# Designing a nanobody against a YdhG-like domain-containing protein

Our target is a YdhG-like domain-containing protein: MAATPISVDAYLAEQPEATRAVLQRIRETIHRVLPETGEKISYAIPAVTLDGRAFMSFAGWKAHVSVYPVPEGDEAFDRAVEPYRSGRGTLKFPLGEPIPYDLIAQAAVRLAERERDR

Our starting binder is this nanobody, numbered sequentially along the chain: QVQLAESGGGLVQPGGSLRLSCSASGGTDDILLMGWYRQAPGKQRELVASILIEDADKTNYADSVKGRFTISRDNVEKRVYLEMNNLKPEDTAVYYCNAPIFFREYWGQGTQVTVSS

The predicted pose of the binder on its target:
């Protein structure tokens, strides 16, 4: 039985190589577009933070990676995320298909704006 | 919205066993993790066990219950169990099912477990 990871680095180290590479790139992409953000483990998965407050999470699974939650956006953004939507607010990205890192970056920016307005 | 329902609590003697069950209904597609917390009178609510729903091999336990309690889920998604063996008086508490969704937590109403000789 695996313990809850103590850091995002520890979480990624437990992932299969292909999944780890995708998650590492998601992580890097988010911090690149939002350099003020930090990270922690929240609910056993990586979370992105502003001033220690988590506002976005990402995780690897057997056949996909996920991002949480889906932000509200303009009509173009909402159309772009719809193919990946699962449930009300999860985005799922199959590992066997190209990962839309730019779309994930857009989601991160929108979630950060929402968090800053709190 | 998501509803969580616990069952399986009761009165048991030290050394006994109970099995708690929690079912989730409503908008459950976004549930990533389910877990059990407990709260004894006058104490803070504490994590007992949790399980990642999409990867049931990833579980977490409080040190005080390791080796005695087992969290699991069945093949029907969004239902979890807590098998409690070798129960001790200090396990007496209200046990709550928990499911976080998007940094918002959902809780059941609780089921009482009492371990008393």
């Amino acid at each position: 039985m695996a313990a809850t990871p103590i850091s995002v680095d520890a979480y990624l180290a437990e992932q299969p190589e292909a999944t780890r590479a995708v998650l590492q790139r998601i992580r890097e992409t988010i911090h690149r577009v939002l350099p003020e953000t930090g990270e922690k483990i929240s609910y056993a998965i990586p979370a992105v933070t502003l001033d220690g407050r988590a506002f976005m999470s990402f995780a690897g699974w057997k056949a996909h990676v996920s991002v949480y939650p889906v932000p509200e956006g303009d009509e173009a953004f909402d159309r772009a995320v719809e193919p990946y939507r699962s449930g009300r607010g999860t985005l799922k990205f199959p590992l066997g298909e190209p990962i839309p890192y730019d779309l994930i970056a857009q989601a991160a920016v929108r979630l950060a704006e929402r968090e800053r307005d709190r | 919205q998501v509803q969580l329902a616990e069952s399986g609590g009761g009165l048991v003697q030290p050394g006994g066993s109970l099995r708690l069950s929690c079912s989730a209904s409503g908008g459950t597609d976004d549930i990533l993790l389910m877990g059990w917390y407990r709260q004894a009178p006058g104490k803070q609510r504490e994590l007992v066990a949790s399980i990642l729903i999409e990867d049931a091999d990833k579980t977490n336990y409080a040190d005080s219950v390791k080796g005695r309690f087992t969290i699991s889920r069945d093949n029907v998604e969004k239902r979890v169990y807590l098998e409690m063996n070798n129960l001790k008086p200090e396990d007496t508490a209200v046990y709550y099912c928990n499911a976080p969704i998007f940094f918002r937590e959902y809780w059941g109403q609780g089921t009482q477990v009492t371990v008393s000789s």

Every structure and binding outcome here is a computational prediction, and none has been measured.

## 1. Phe102Met

We begin in the binder's CDR3, where Phe102 rests against the target's Tyr68, Pro69 and Gly89. We substitute methionine, and the predicted interaction suffers.

The model can no longer place the binder with confidence. Methionine is also hydrophobic, but a flexible chain probably cannot match a flat ring against tyrosine and proline. We keep the starting design.

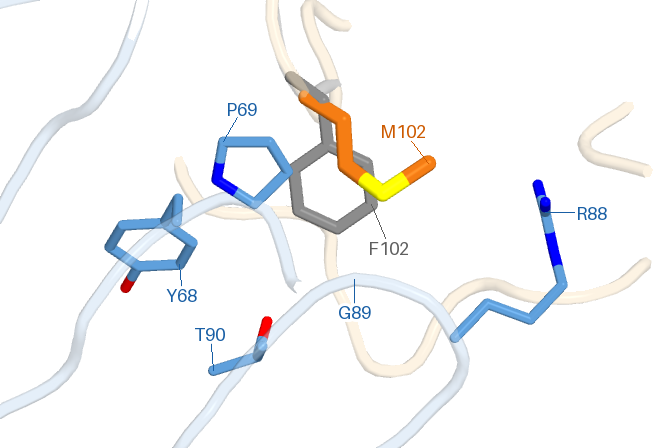
Phe102Met, with the old side chain in gray, the new one in orange, and target residues including Tyr68, Pro69 and Gly89 in blue. Each close-up shows one of several predicted models, with close polar atoms joined by dashes; the discussion ignores those that don't recur across predictions.

## 2. Leu33Ala + Thr59Arg

Leu33, in CDR1, grazes the target's Tyr43 and Ala44, while Thr59, in CDR2, brushes its Met1 and Ala2. With both substitutions in place, predicted binding is weaker than for the starting design.

No reliable pose emerges. Alanine may remove useful hydrophobic bulk, or arginine may fit poorly, and we cannot tell which. We drop both.

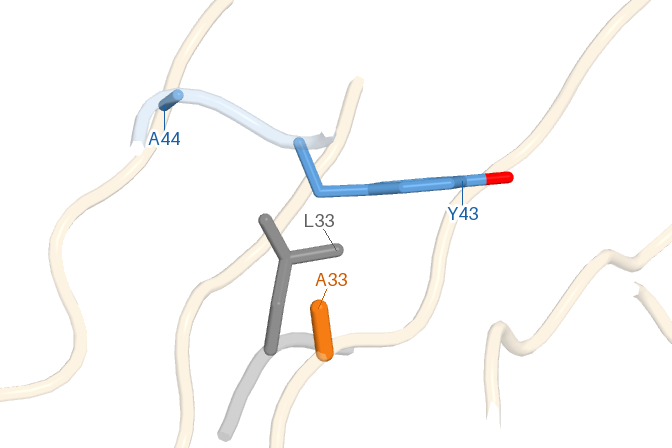
Leu33Ala beside the target's Tyr43 and Ala44.

## 3. Asp29Asn + Phe103Met

Asp29, in CDR1, only skims the target's Gly87, whereas Phe103, in CDR3, lies against its Ala54, Phe55 and Met56. Computed affinity after these substitutions stands below that of the starting design, which we retain.

The binder's placement is uncertain. Losing a ring from a hydrophobic patch seems the likelier cause, although we have also removed a charge.

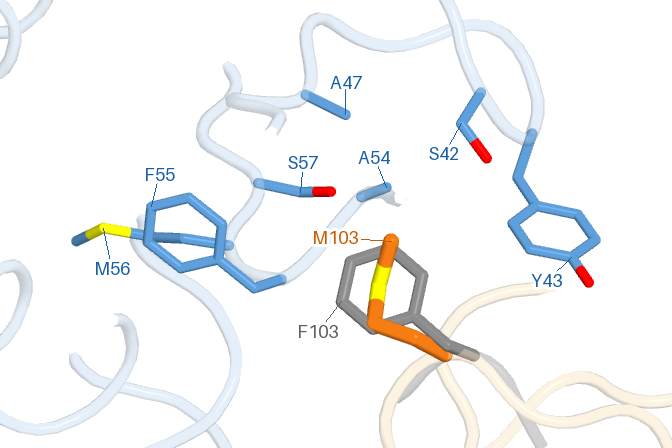
Phe103Met near the target's Ala54, Phe55 and Met56.

## 4. Leu32Ile

Now take Leu32, in CDR1, which sits against the target's Ile45 and Trp61. For isoleucine, the predicted consequence is a gain in binding.

Ile32 packs with the target's Ile45 and Tyr68, and its neighbor Leu33 settles onto the target's Tyr43. The side chains are the same size, so shape is the likely explanation: branching nearer the backbone may seat this loop more snugly. This becomes the best design so far.

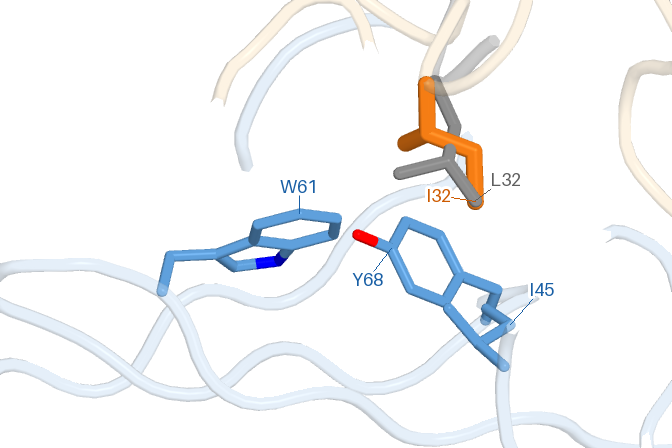
Leu32Ile among the target's Ile45, Trp61 and Tyr68.

## 5. Asp30Lys + Leu52Met

Asp30, in CDR1, hydrogen-bonds to the target's Thr90 and the backbone of its Arg88. Leu52, in CDR2, leans on the target's Trp61. Think of this pair as a large downgrade to predicted binding.

We get no trustworthy pose. A carboxylate can accept hydrogen bonds from a backbone and lysine's amine cannot, so the charge reversal is a plausible cause, though methionine may contribute. Neither is kept.

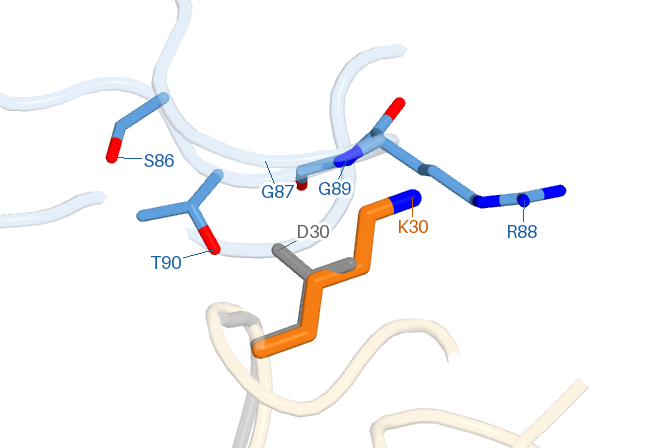
Asp30Lys, laid onto the earlier design's pose, beside the target's Ser86 through Thr90.

## 6. Leu33Phe + Phe103Tyr

The binder's Leu33 rests on the target's Tyr43, and its Phe103 on the patch from Ala54 to Met56. In the model, this variant looks like a much worse binder than the best design so far, so we set it aside.

Its pose is unresolved. Both side chains grow, and we may be crowding Tyr43, pushing a hydroxyl into a hydrophobic site, or both.

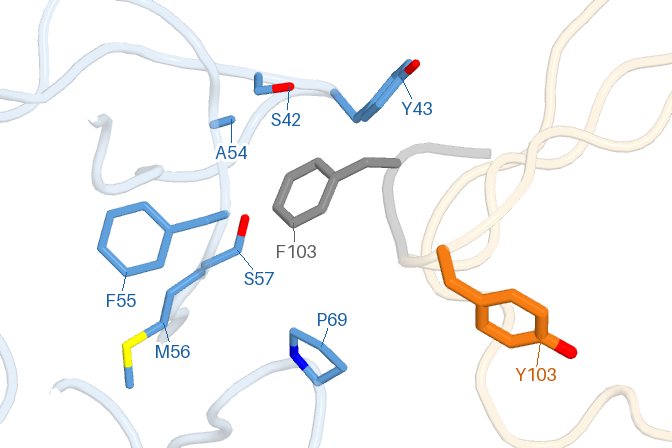
Phe103Tyr, laid onto the earlier design's pose, near the target's Ala54, Phe55 and Met56.

## 7. Leu52Phe + Ala56Gly

In CDR2, Leu52 contacts the target's Trp61, while Ala56 has no lasting contact. With these substitutions, the predicted interaction benefits.

Phe52 spans the target's Ala44, Ile45 and Trp61. Nearby, the binder's Glu54 gains packing and a hydrogen bond with the target's His64, and Asp55 bonds to the backbone of the target's Lys62. The ring plausibly fills a hydrophobic surface better. Gly56 makes no steady contact, but it could help the loop bend, so the credit stays undivided. We carry both forward.

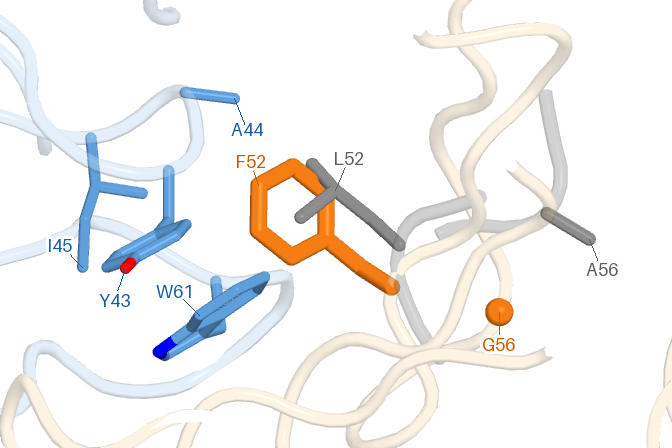
Leu52Phe + Ala56Gly, with the target's Tyr43, Ala44, Ile45 and Trp61.

## 8. Asp55Tyr

The binder's Asp55 touches the target's Trp61 and Lys62 and hydrogen-bonds to the lysine's backbone. With tyrosine in place, predicted binding is far weaker than for the best design so far.

Tyr55 keeps only the packing against Lys62, and the binder's Glu54 stops packing on the target's His64. A bulky, neutral ring probably suits this spot beside a lysine less well than an acid does. Aspartate stays.

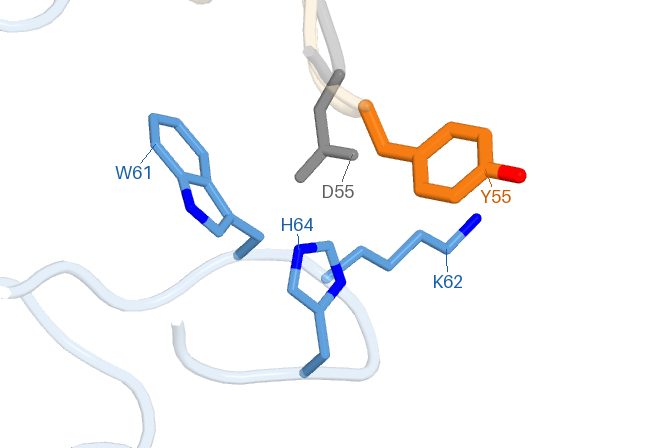
Asp55Tyr beside the target's Trp61, Lys62 and His64.

## 9. Asp30Leu + Leu33Thr

The binder's Asp30 nestles against the target's loop from Gly87 to Thr90, hydrogen-bonding to its backbone and to Thr90. Leu33 lies on the target's Tyr43. Computed affinity after these substitutions stands far below that of the best design so far.

The model finds no dependable pose. Leucine's side chain cannot hydrogen-bond, and threonine offers tyrosine less hydrophobic surface. Either could explain the loss, and we discard both.

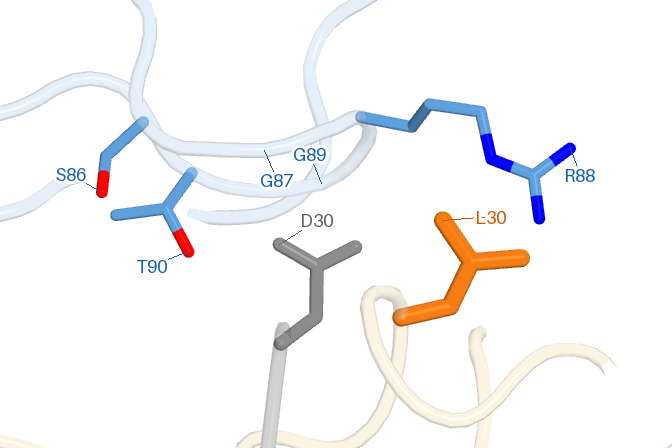
Asp30Leu beside the target's Ser86 through Thr90.

## 10. Asp57Gly + Thr59Trp

These CDR2 residues sit at the edge of the interface, Asp57 grazing the target's Lys62 and Thr59 its Met1 and Ala2. The predicted consequence for complex formation is a gain, and we adopt both substitutions.

Gly57 only brushes the target's Trp61, and Trp59 its Ala2. The binder's Asp55 now bonds backbone to backbone with the target's Lys62 but leaves Trp61, while Glu54 lets go of the target's His64. The loop appears to shift, but the contacts do not explain the improvement.

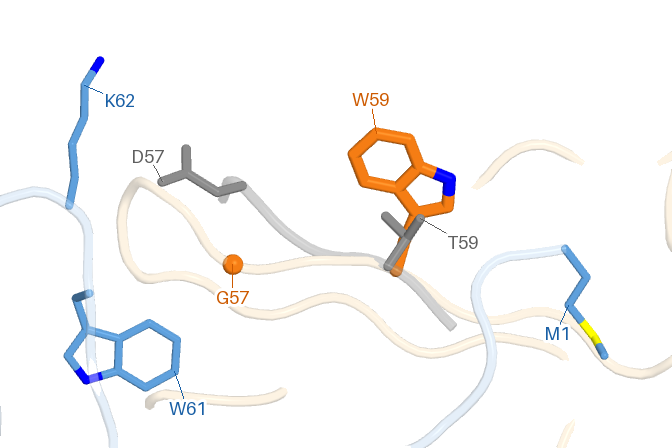
Asp57Gly + Thr59Trp near the target's Met1, Trp61 and Lys62.

## 11. Gly57Trp + Pro100His

The binder's Gly57 skims the target's Trp61, and Pro100, in CDR3, sits on the target's Tyr43. Think of these substitutions as a major downgrade to expected binding.

His100 still meets Tyr43, while Trp57 finds no steady partner. The binder's Glu54 gains hydrogen bonds to the target's Trp61 and His64, but Asp29 and Asp30 slip off the target's Gly87, and Asp55 loses its backbone bond. Replacing either glycine or proline may distort a loop, so notice that new contacts need not mean a better fit. We keep neither.

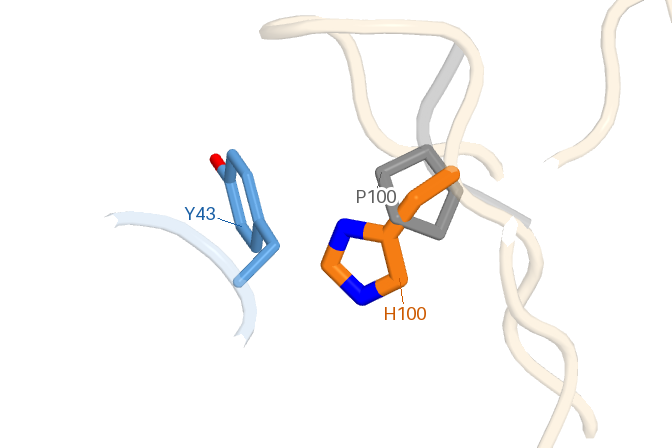
Pro100His against the target's Tyr43.

## 12. Phe52Leu + Glu54Ala

The binder's Phe52 covers the target's Ala44, Ile45 and Trp61. Glu54 also leans on Trp61 and forms a salt bridge with the target's Lys92. This variant looks like a far worse binder in the prediction, and we leave it behind.

No convincing pose remains. Earlier designs held a pose with Leu52, so the missing salt bridge probably matters, on top of any cost of losing the ring.

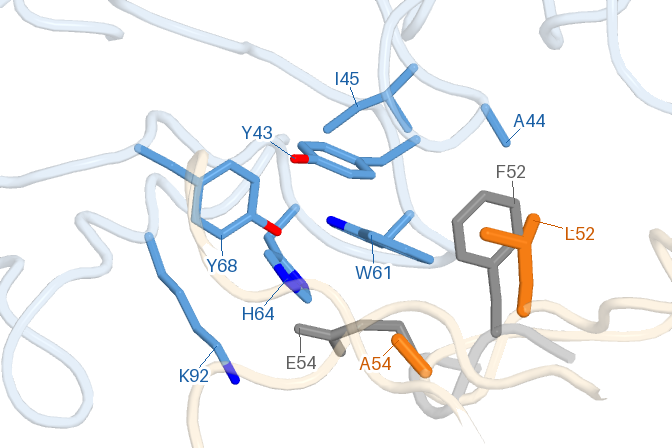
Phe52Leu + Glu54Ala, with target residues including Ile45, Trp61 and Lys92.

## 13. Asp29Ala + Asp55Glu

The binder's Asp29 rests on the target's Gly87, and Asp55 packs and bonds with the target's Lys62. After these substitutions, the predicted interaction is essentially unaffected.

Ala29 hardly reaches Gly87, while Glu55 preserves both the packing and the backbone bond. We can infer that position 29 contributes little and that position 55 accepts a longer acid. The best design so far stands.

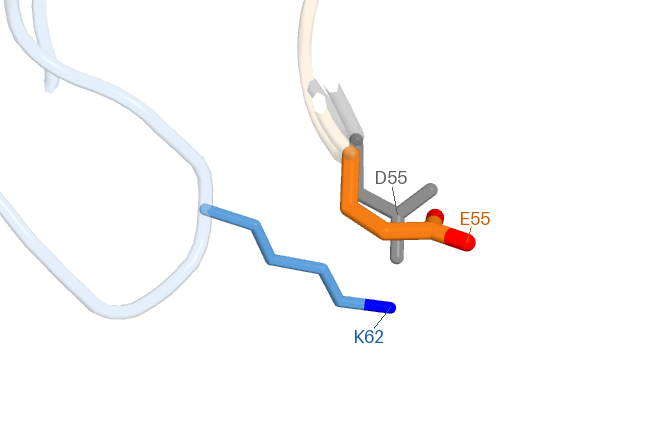
Asp55Glu beside the target's Lys62.

## 14. Gly57Asp + Glu105Asp

The binder's Gly57 lightly touches the target's Trp61, and Glu105, in CDR3, packs and hydrogen-bonds with the target's Tyr43. With aspartate at both positions, predicted binding is about the same, so we do not adopt them.

Asp105 keeps both kinds of contact, suggesting that a shorter acid suffices. Asp57 grazes the target's Met1, and Asp55 loses its backbone bond without evident cost. This hints that Trp59 mattered more than Gly57 in design 10, though we never see it alone.

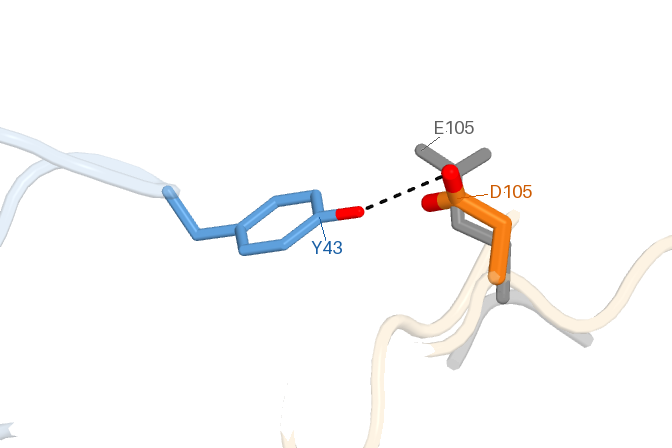
Glu105Asp beside the target's Tyr43.

## 15. Phe52Ala + Pro100Ile

The binder's Phe52 lies across the target's Ala44, Ile45 and Trp61, and Pro100 meets its Tyr43. Modelled affinity after these substitutions stands far below that of the best design so far.

Ala52 reaches only Trp61. Ile100 stays on Tyr43, but Glu105 loses its hydrogen bond there, Asp30 stops packing on the target's Gly87, and Asp55 loses its backbone bond. The binder's Glu54 gains hydrogen bonds to the target's Trp61, His64 and Ser66. Lost hydrophobic coverage and a less rigid CDR3 are both plausible causes, and neither substitution is kept.

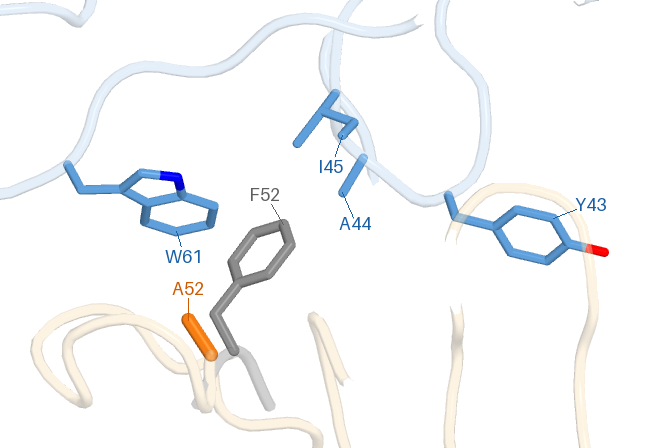
Phe52Ala near the target's Tyr43, Ala44, Ile45 and Trp61.

## 16. Asp30Glu + Gly57Asp

The binder's Asp30 hydrogen-bonds to the target's backbone from Arg88 to Thr90 and to the threonine side chain, while Gly57 brushes the target's Trp61. The predicted consequence of this pair is a large loss of binding, and we discard it.

Glu30 holds no steady contact. Asp57 grazes the target's Lys62, and Asp55 loses its hold on that lysine. Since Asp57 was tolerated in design 14, suspicion falls on Glu30: the charge is unchanged, but the side chain is probably too long for this loop.

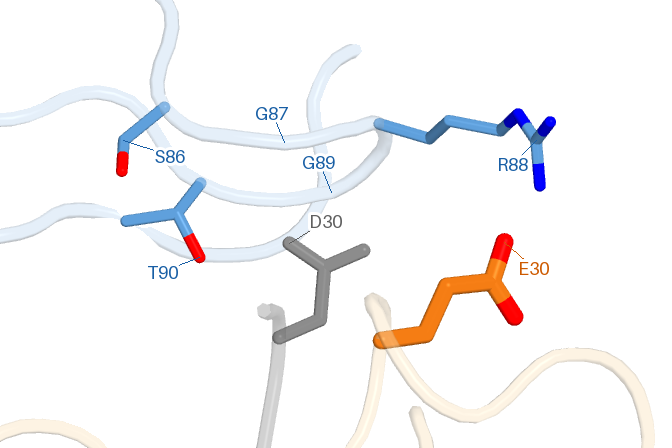
Asp30Glu beside the target's Ser86 through Thr90.

## 17. Asp55Glu + Gly56Glu

The binder's Asp55 packs and bonds with the target's Lys62, which Gly56 just grazes. Think of these substitutions as a downgrade to predicted binding.

Glu55 now scarcely touches Lys62, Glu56 has no stable partner, and Asp29 comes off the target's Gly87. Glu55 was tolerated in design 13, so Glu56 is the likelier cause, perhaps by restricting the loop or crowding negative charges together. We keep neither.

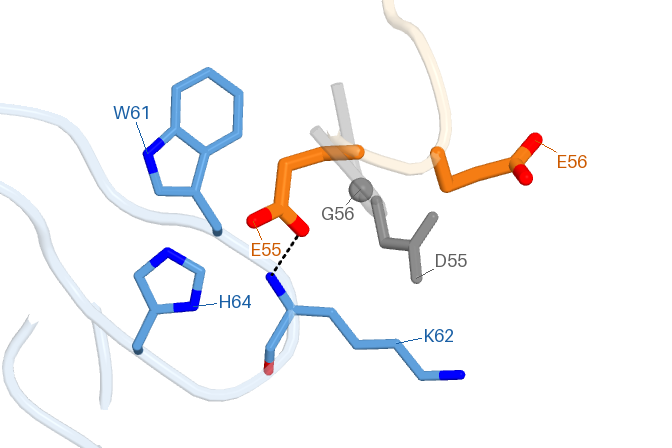
Asp55Glu + Gly56Glu near the target's Trp61, Lys62 and His64.

## What this target wants from a binder

The best design overall is design 10, carrying Leu32Ile + Leu52Phe + Ala56Gly + Asp57Gly + Thr59Trp: QVQLAESGGGLVQPGGSLRLSCSASGGTDDIILMGWYRQAPGKQRELVASIFIEDGGKWNYADSVKGRFTISRDNVEKRVYLEMNNLKPEDTAVYYCNAPIFFREYWGQGTQVTVSS

It is predicted to bind far better than the starting design, although confidence in its modelled interface is only moderate.

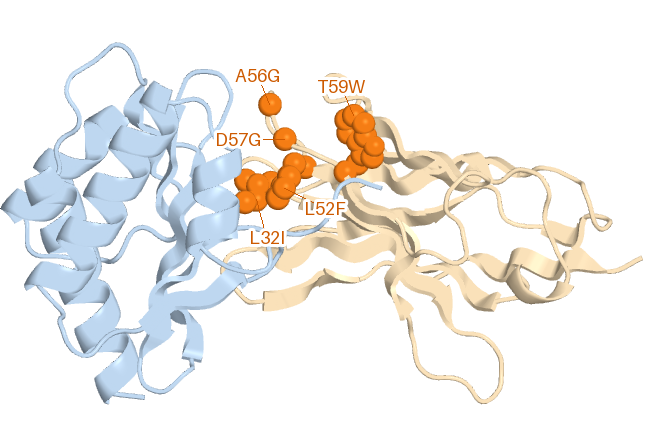
The whole final complex, with the target in pale blue, the binder in pale orange, and side chains that differ from the start as orange spheres.

The predictions favor a hydrophobic center. That means binder Ile32 near the target's Trp61 and Tyr68, Phe52 across Ala44, Ile45 and Trp61, and Leu33 and Pro100 on Tyr43. In CDR3, they favor Phe102 against the target's Tyr68 and Pro69, and Phe103 on Ala54 through Met56.

Around that center, they favor acids on the binder: the short Asp30 for the target's Arg88 to Thr90 loop, Glu54 for Lys92, and either aspartate or glutamate at 55, beside Lys62, and at 105, beside Tyr43. Gly56 and Trp59 are worth retaining, while positions 29 and 57 appear to allow some small alternatives.

The predictions argue against methionine at 102 and tyrosine at 55. With less certainty, because the substitutions came in pairs, they discourage replacing Asp30, Leu33, Glu54, Pro100 or Phe103, shrinking Phe52, or putting glutamate at 56 or tryptophan at 57.